The target, a tetratricopeptide repeat protein from an endosymbiont of Galathealinum brachiosum: MSYIKAVYLDLNRCNEDFIKGIELLERCSLSDAVELFQRACQSISVDHELFSKYHSFYGFSCLLNGKHEAIKICRNAVRSYPFDGDICMNLARAEIILNNRSAALDVIRTGLRYSENHEGLQKLKVKLGVRKRKPIPFISRNNPVSVALGKRMRKLR

The starting design, a 64-residue minibinder: MSRSLSLRELEREYMREGRKLNRFLVKVLENPDSGDPGEQAAEEEALFQRTPAAMRRLAARAAQ

This is the structural model for those sequences.
Amino acid sequence: MSYIKAVYLDLNRCNEDFIKGIELLERCSLSDAVELFQRACQSISVDHELFSKYHSFYGFSCLLNGKHEAIKICRNAVRSYPFDGDICMNLARAEIILNNRSAALDVIRTGLRYSENHEGLQKLKVKLGVRKRKPIPFISRNNPVSVALGKRMRKLR
Amino acid sequence: MSRSLSLRELEREYMREGRKLNRFLVKVLENPDSGDPGEQAAEEEALFQRTPAAMRRLAARAAQ
């Protein structure tokens, strides 16, 4: 699944640095993508209509490039503007990279509330649901404690 | 009722406070050694709390 496809729906409103940043990100040229997204962010005011989108991609590219603290930028972009499915998808992927699967599912649900037909978020939801951790890793057929806890988890859904 | 701030204006305030926090987070990410870490953490927290305060005002307005 290419998460980049969903971003191209808005490219006619984006500046050239941002568009080039997306293309570099797709090719995994992470350092160059970070530089282009940085320039795109610097070129706009706090009142720009795409402010949160630019910062979401900047934070996500920085995280991919090894700066894990940049996840704060992705989280705050969703908190400030959850209505863009791409912003939510960037955070969901960042949370998955950092092994925060519960947080990733929460942000996917938020993004799908406002962007019901967002293909990237739909695909991530299915992928994470298939990889959903069993209630207890030792919930084998022979462990009575695991069986009891598994039943409680199913009832609590 | 007569209002200087409509619900739309309160929503814009909420979103703008969030964008200010992102501008700060980018500044810290790009210049990690440019300031006192304790002061940076305090400013981050202050900016973070302004967004919930704006949301509380928005919710209170919508309940009227």
């Amino acid at each position: 699944m290419s998460y980049i496809k969903a971003v191209y729906l808005d490219l006619n409103r984006c500046n050239e640095d941002f568009i080039k940043g997306i293309e570099l990100l797709e090719r995994c040229s992470l350092s160059d993508a970070v530089e282009l997204f940085q320039r795109a962010c610097q070129s706009i005011s706090v009142d720009h209509e795409l402010f949160s989108k630019y910062h979401s991609f900047y934070g996500f590219s920085c995280l991919l490039n090894g700066k894990h603290e940049a996840i704060k930028i992705c989280r705050n972009a969703v908190r400030s503007y959850p209505f863009d499915g791409d912003i939510c998808m960037n955070l969901a992927r960042a949370e998955i990279i950092l092994n925060n699967r519960s947080a990733a599912l929460d942000v996917i649900r938020t993004g799908l509330r406002y962007s019901e037909n967002h293909e990237g978020l739909q695909k991530l939801k299915v992928k994470l649901g298939v990889r959903k951790r069993k209630p207890i890793p030792f919930i084998s057929r022979n462990n009575p404690v695991s069986v009891a806890l598994g039943k409680r988890m199913r009832k609590l859904r | 009722m007569s209002r200087s701030l409509s619900l739309r204006e309160l929503e814009r305030e909420y979103m703008r406070e969030g964008r200010k926090l992102n501008r700060f987070l980018v500044k810290v990410l790009e210049n990690p050694d440019s300031g006192d870490p304790g002061e940076q953490a305090a400013e981050e927290e202050a900016l973070f709390q302004r967004t919930p305060a704006a949301m509380r005002r928005l919710a209170a307005r919508a309940a009227q």

The site spanned several target helices and their adjoining loops. It offered nonpolar surface at Val46, Phe51, Tyr58 and Ile73, polar groups at Gln38 and Asn76, and charges at Asp47, Lys72 and Arg79. The binder laid its first helix across this surface, while its second helix reached target Lys72 and Arg79. All structures and outcomes here were computed, with nothing measured in a laboratory. Each design was made by mutating the current lead, the best binder so far, and was compared with it.

The first design carried G18A. Binder Gly18, in the first helix, made a backbone hydrogen bond to target Asn76. Predicted affinity after the mutation was greatly reduced. The binder could no longer be placed reliably, so there were no new contacts to read. Alanine usually favors a helix more than glycine does, which suggested that the trouble lay in fitting a methyl group against the target.

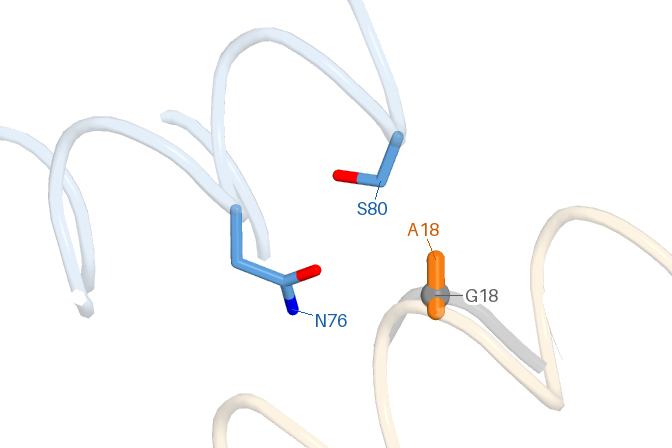
G18A beside target Asn76 and Ser80, with the old side chain in gray, the new one in orange and target residues in blue. Here and below, any dashes link polar atoms that lie close in one sampled model; the text follows the consensus of the predictions, so the two can differ.

The next design combined M15R, R19N and V26A. Binder Met15 lay against target Tyr81 and Phe83, Arg19 against target Val46 and Phe51, and Val26 against target Tyr58 and Ile73. With these mutations, the binder was predicted to rank far below the current lead. No dependable complex emerged, and this design alone could not show which change was responsible.

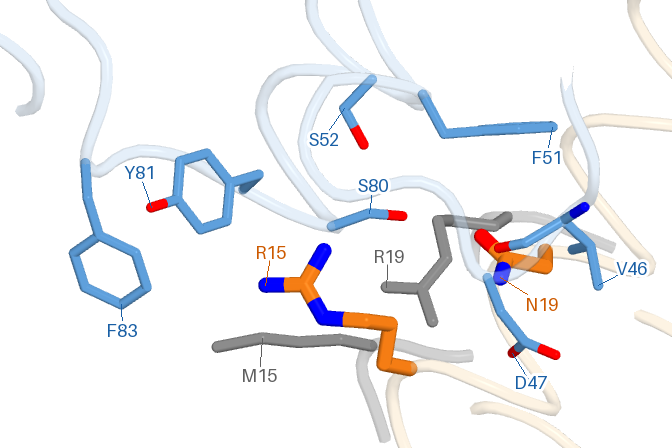
R19N and M15R laid onto the earlier pose, near target Val46, Phe51, Tyr81 and Phe83.

L21K put a charged side chain in place of binder Leu21, which rested on target Asn76. It appeared to leave computed affinity much lower. The binding arrangement became uncertain, but one possibility was that flexible lysine made a poorer cover for this spot than compact, nonpolar leucine.

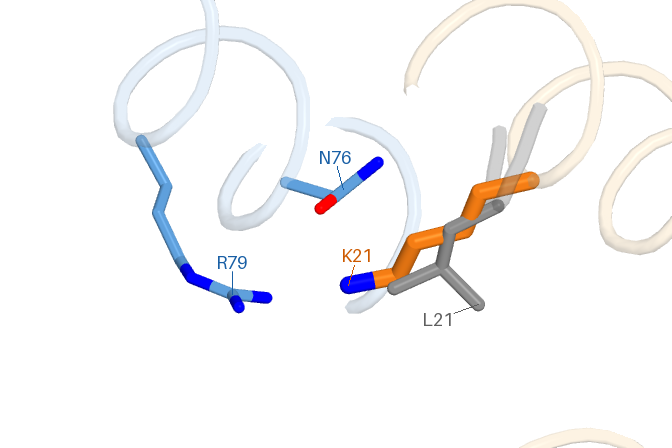
L21K laid onto the earlier pose, with target Asn76 and Arg79.

R19G removed the side chain of binder Arg19, which touched target Val46 and Phe51 and hydrogen-bonded to the Val46 backbone. The variant was predicted to associate far less readily than the current lead, and it gave no trustworthy pose. Glycine presumably surrendered those contacts and may also have loosened the helix.

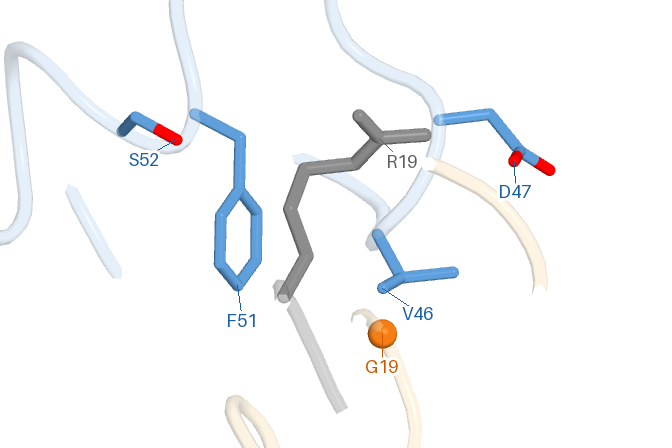
R19G laid onto the earlier pose, with target Val46, Asp47, Phe51 and Ser52.

V26L enlarged binder Val26, which sat against target Tyr58 and Ile73. For modelled binding, the mutation was strongly detrimental. With no reliable structure to inspect, the reason remained a guess: both residues are hydrophobic, so size or shape probably mattered.

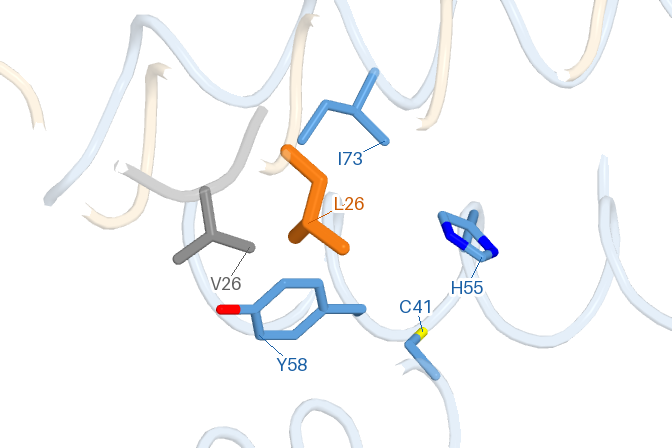
V26L among target Cys41, His55, Tyr58 and Ile73.

R19N was then made alone, shortening the binder arginine that reached target Val46 and Phe51. Predicted affinity improved greatly, and this design became the current lead. Asn19 kept the packing and the hydrogen bond to the Val46 backbone, and added a hydrogen bond to target Ser52. Its short, neutral amide seemed well suited to satisfying both partners. Elsewhere, binder Glu11, Tyr14 and Arg16 gained contacts with target Arg152, Leu149 and Val46, respectively, while Met15 left target Phe83. In hindsight, the earlier triple mutant had probably suffered from M15R, V26A or both.

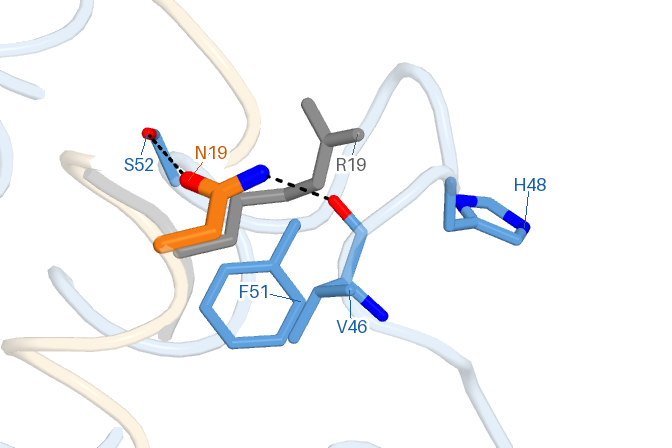
R19N with the old binder laid onto the new pose, near target Val46, His48, Phe51 and Ser52.

F48E changed the second helix, where binder Phe48 leaned on target Arg79 and made a backbone hydrogen bond to it. The design ranked alongside the current lead in predicted binding and was not kept. Glu48 formed a salt bridge with Arg79, while binder Thr51 lost its hydrogen bond to that residue. The new charge pair may simply have repaid what was lost.

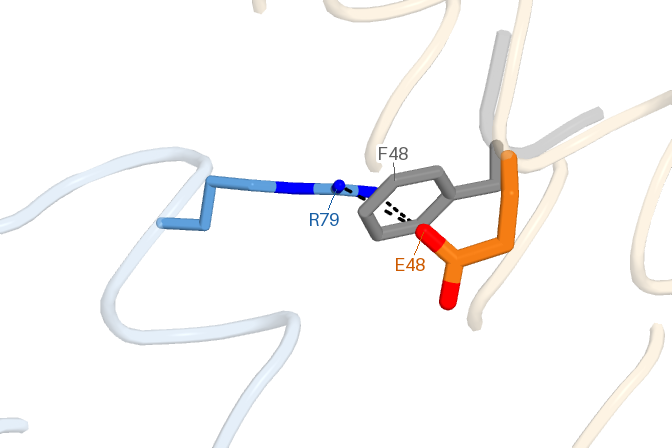
F48E next to target Arg79.

L21K was tried again, now in the presence of Asn19, replacing the binder leucine that covered target Asn76. Expected affinity came out much lower. This time a pose was available, and Lys21 still touched Asn76. However, binder Phe48 and Thr51 lost their hydrogen bonds to target Arg79, and Glu30 its packing against target Gln38. A positive charge near Arg79 may have unsettled the neighboring contacts.

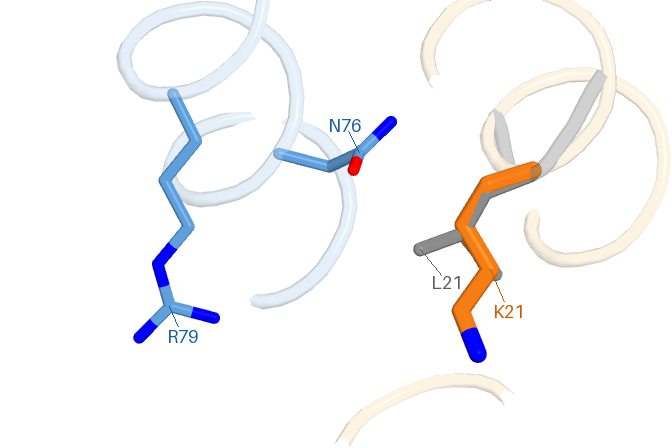
L21K beside target Asn76 and Arg79.

M15Q exchanged binder Met15, which lay on target Tyr81, for a polar residue of similar length. The variant was predicted to associate about as readily as the current lead, which stayed in place. Gln15 also lay on Tyr81, suggesting that this contact did not require methionine.

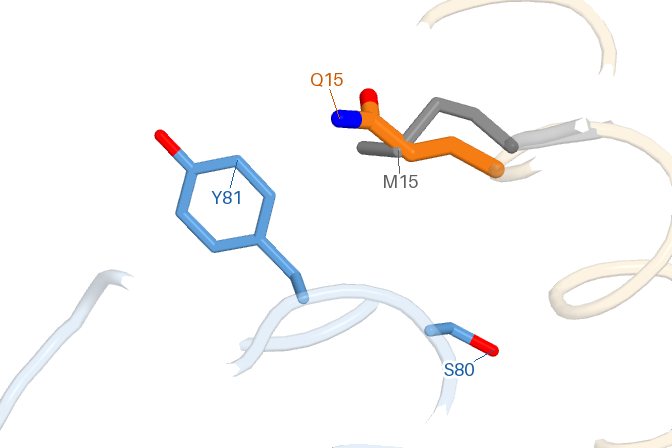
M15Q with target Ser80 and Tyr81.

L21S put a small hydroxyl side chain where binder Leu21 met target Asn76. As far as predicted binding went, it was highly detrimental, and no convincing complex was found. Since both long lysine and short serine had fared badly, leucine's nonpolar bulk was the likely requirement.

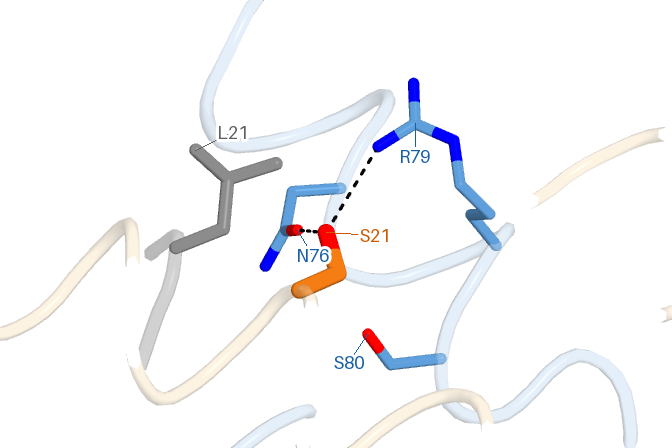
L21S near target Asn76, Arg79 and Ser80.

N22I replaced binder Asn22, which contacted target His55, Ile73 and Asn76 and hydrogen-bonded to the Ile73 backbone. Computed affinity was essentially unchanged, and the mutation was set aside. Ile22 nestled against target Phe51, His55, Asn76 and Ala77, but the hydrogen bond to Ile73 disappeared, as did the one from binder Gly18 to target Asn76. Nonpolar packing apparently offset the lost polar contacts.

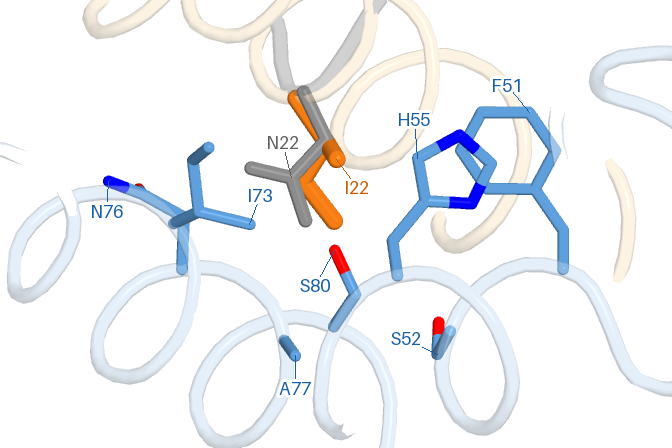
N22I among target Phe51, His55, Ile73, Asn76 and Ala77.

E11D shortened binder Glu11, which touched target Leu149 and formed a salt bridge with target Arg152. The prediction placed this binder level with the current lead, so Glu11 stayed. Asp11 made no lasting contact with the target, which implied that this outlying salt bridge contributed little.

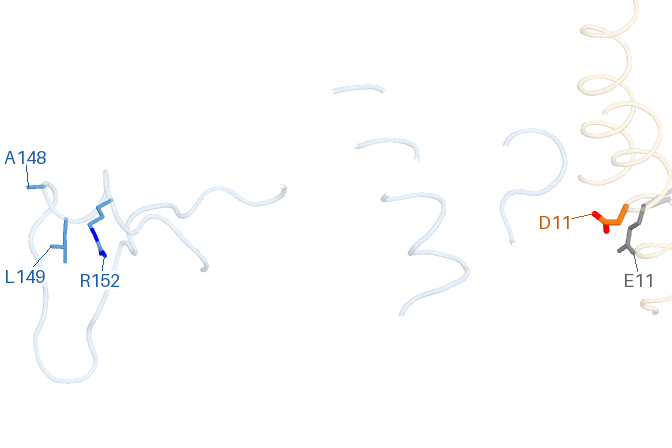
E11D with target Ala148, Leu149 and Arg152.

G18E introduced an acidic side chain at binder Gly18, whose backbone bonded to target Asn76. The mutation left modelled affinity far lower. Glu18 kept that bond, paired with target Arg79 and touched target Ser80. Yet binder Asn19 traded its hydrogen bond to target Ser52 for one to Ser80, and binder Asn22 came away from target His55. Taken with G18A, this suggested that a side chain here disturbed the seating of the helix, even when it made attractive contacts of its own.

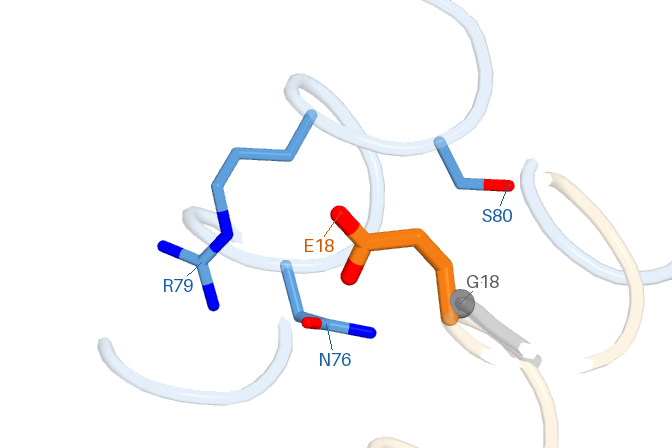
G18E beside target Asn76, Arg79 and Ser80.

L21A, N22H and M55I came together. Binder Leu21 had touched target Asn76, Asn22 had touched target His55, Ile73 and Asn76, and Met55, in the second helix, had touched target Val145. The variant was expected to associate much less readily than the current lead. The binder shifted, with Ala21 only grazing Asn76 and Ile55 only grazing target Arg79, although His22 hydrogen-bonded to target Ser52 and Asn76. Loss of leucine was a plausible cause given the other results at position 21, but the effects could not be separated.

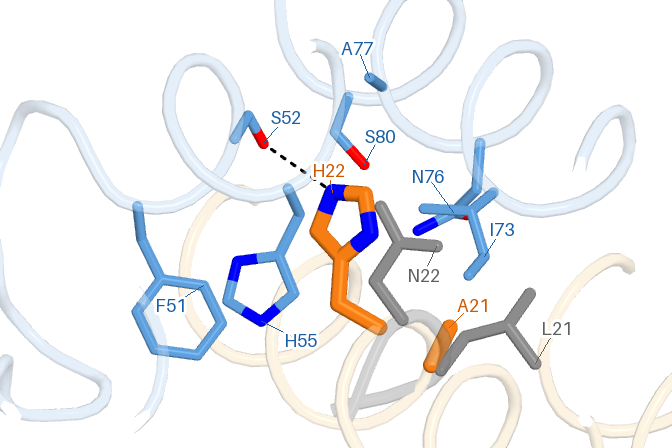
N22H and L21A near target Phe51, Ser52, His55, Asn76 and Ala77.

Another design joined N19R, T51F and A59R. Binder Asn19 linked target Val46 and Ser52, while in the second helix Thr51 hydrogen-bonded to target Arg79 and Ala59 touched target Val145. The set was strongly detrimental to predicted binding. Arg19 held Val46 but not Ser52, the binder's new Phe51 lay on Arg79, and Arg59 hydrogen-bonded to target Asn142. Undoing R19N could have explained the drop, though the other two mutations were not tested alone.

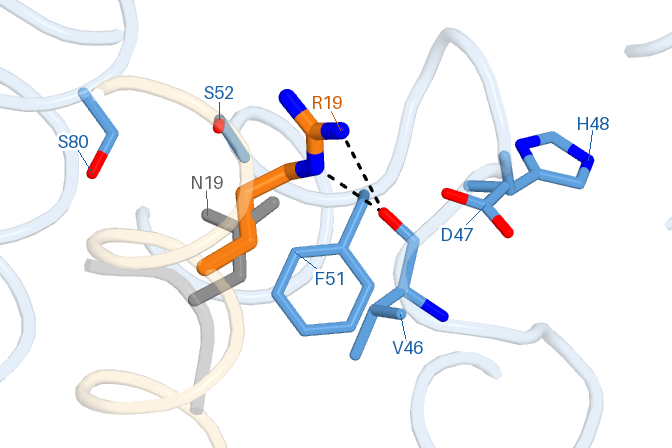
N19R with target Val46, Asp47, Phe51 and Ser52.

N22I, F48E and T51V were combined next. Binder Asn22 sat among target His55, Ile73 and Asn76, and binder Phe48 and Thr51 both touched and hydrogen-bonded to target Arg79. Predicted affinity improved, and all three mutations joined R19N in the current lead. Ile22 reached target Phe51 and Ala77 as well as His55 and Asn76, Glu48 formed its salt bridge with Arg79, and Val51 rested against the same arginine. N22I and F48E had each been neutral, and T51V was never made alone, so the gain could have come from valine or from the combination. Perhaps, once Glu48 had displaced the Thr51 hydrogen bond, a nonpolar residue of the same shape fitted better.

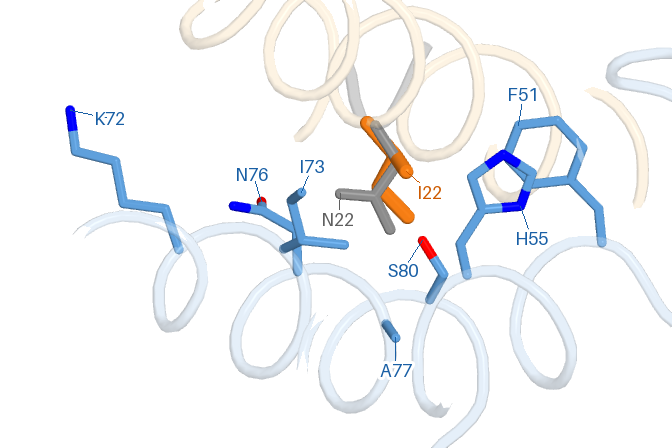
N22I surrounded by target Phe51, His55, Ile73, Asn76 and Ala77.

N19W placed a large aromatic group at binder Asn19, which hydrogen-bonded to target Ser52 and the Val46 backbone. With it, the binder was predicted to rank below the current lead. Trp19 contacted target Val46, Asp47 and Phe51 and still bonded to Ser52, but lost the backbone bond. Arginine and tryptophan thus each supplied only part of asparagine's hydrogen bonding, a likely reason why neither matched it.

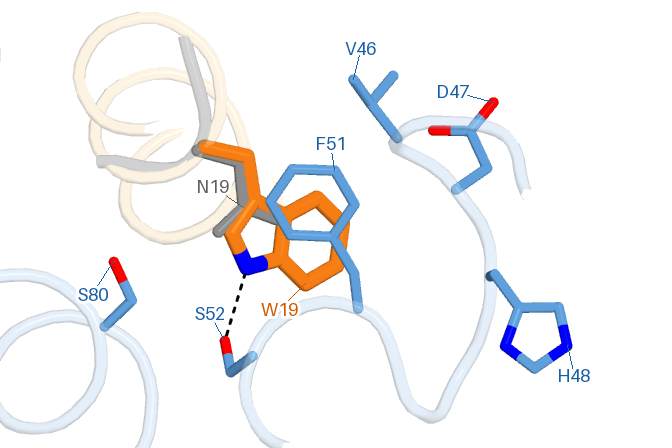
N19W with the old binder laid onto the new pose, near target Val46, Asp47, Phe51 and Ser52.

M15Q was repeated on the current lead, where binder Met15 still lay on target Tyr81. It seemed to leave computed affinity where it was, and methionine was retained. Gln15 merely brushed target Ser80 and Tyr81, so close packing here was probably dispensable.

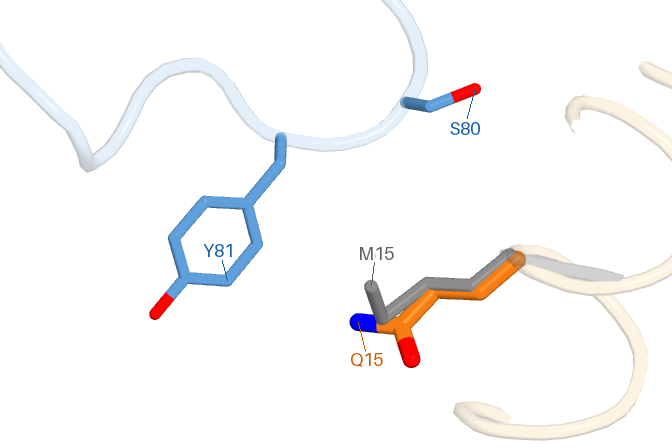
M15Q with the old binder laid onto the new pose, beside target Ser80 and Tyr81.

Y14Q replaced binder Tyr14, which hydrogen-bonded to the backbone of target Arg79. The variant was predicted to associate far less readily than the current lead. Gln14 scarcely reached target Arg79 and Ser80. Glutamine can donate a hydrogen bond too, but it presumably lacked the reach and rigidity of the tyrosine ring.

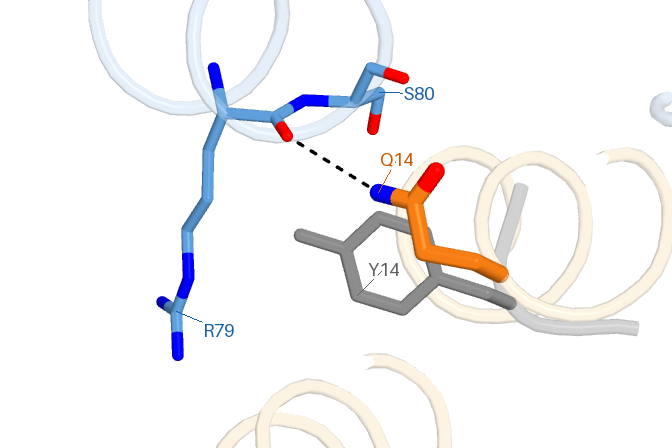
Y14Q next to target Arg79 and Ser80.

The best design overall carried R19N, N22I, F48E and T51V. Its interface was modelled with confidence, and it was predicted to bind far better than the starting design.

Its sequence: MSRSLSLRELEREYMREGNKLIRFLVKVLENPDSGDPGEQAAEEEALEQRVPAAMRRLAARAAQ

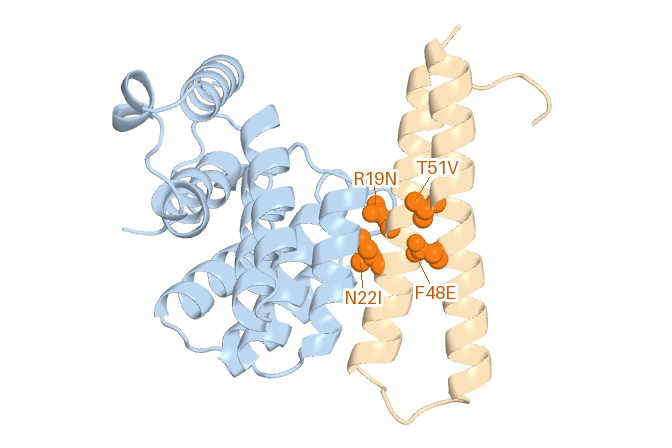
The whole final complex, with the target in pale blue, the binder in pale orange and the side chains that differ from the start as orange spheres.

Taken together, the predictions favored a binder whose first helix carried the interface through positions 14, 18, 19, 21 and 26. They favored tyrosine at 14 to reach the backbone of target Arg79, glycine at 18, and asparagine at 19 to bond with both target Ser52 and the Val46 backbone. They also favored nonpolar leucine at 21 over target Asn76 and compact valine at 26 against target Tyr58 and Ile73. Isoleucine at 22, near target Phe51 and Ala77, was favored as part of a set with glutamate at 48 and valine at 51, both facing target Arg79. Binder positions 11 and 15 tolerated the substitutions tried.

The predictions argued against adding a side chain at 18, putting a charged or small polar residue at 21, enlarging valine to leucine at 26, shortening tyrosine to glutamine at 14, or using glycine, arginine or tryptophan at 19. A new salt bridge alone did not raise predicted affinity, and this target appeared to reward side chains that fitted closely while preserving the central contacts around them.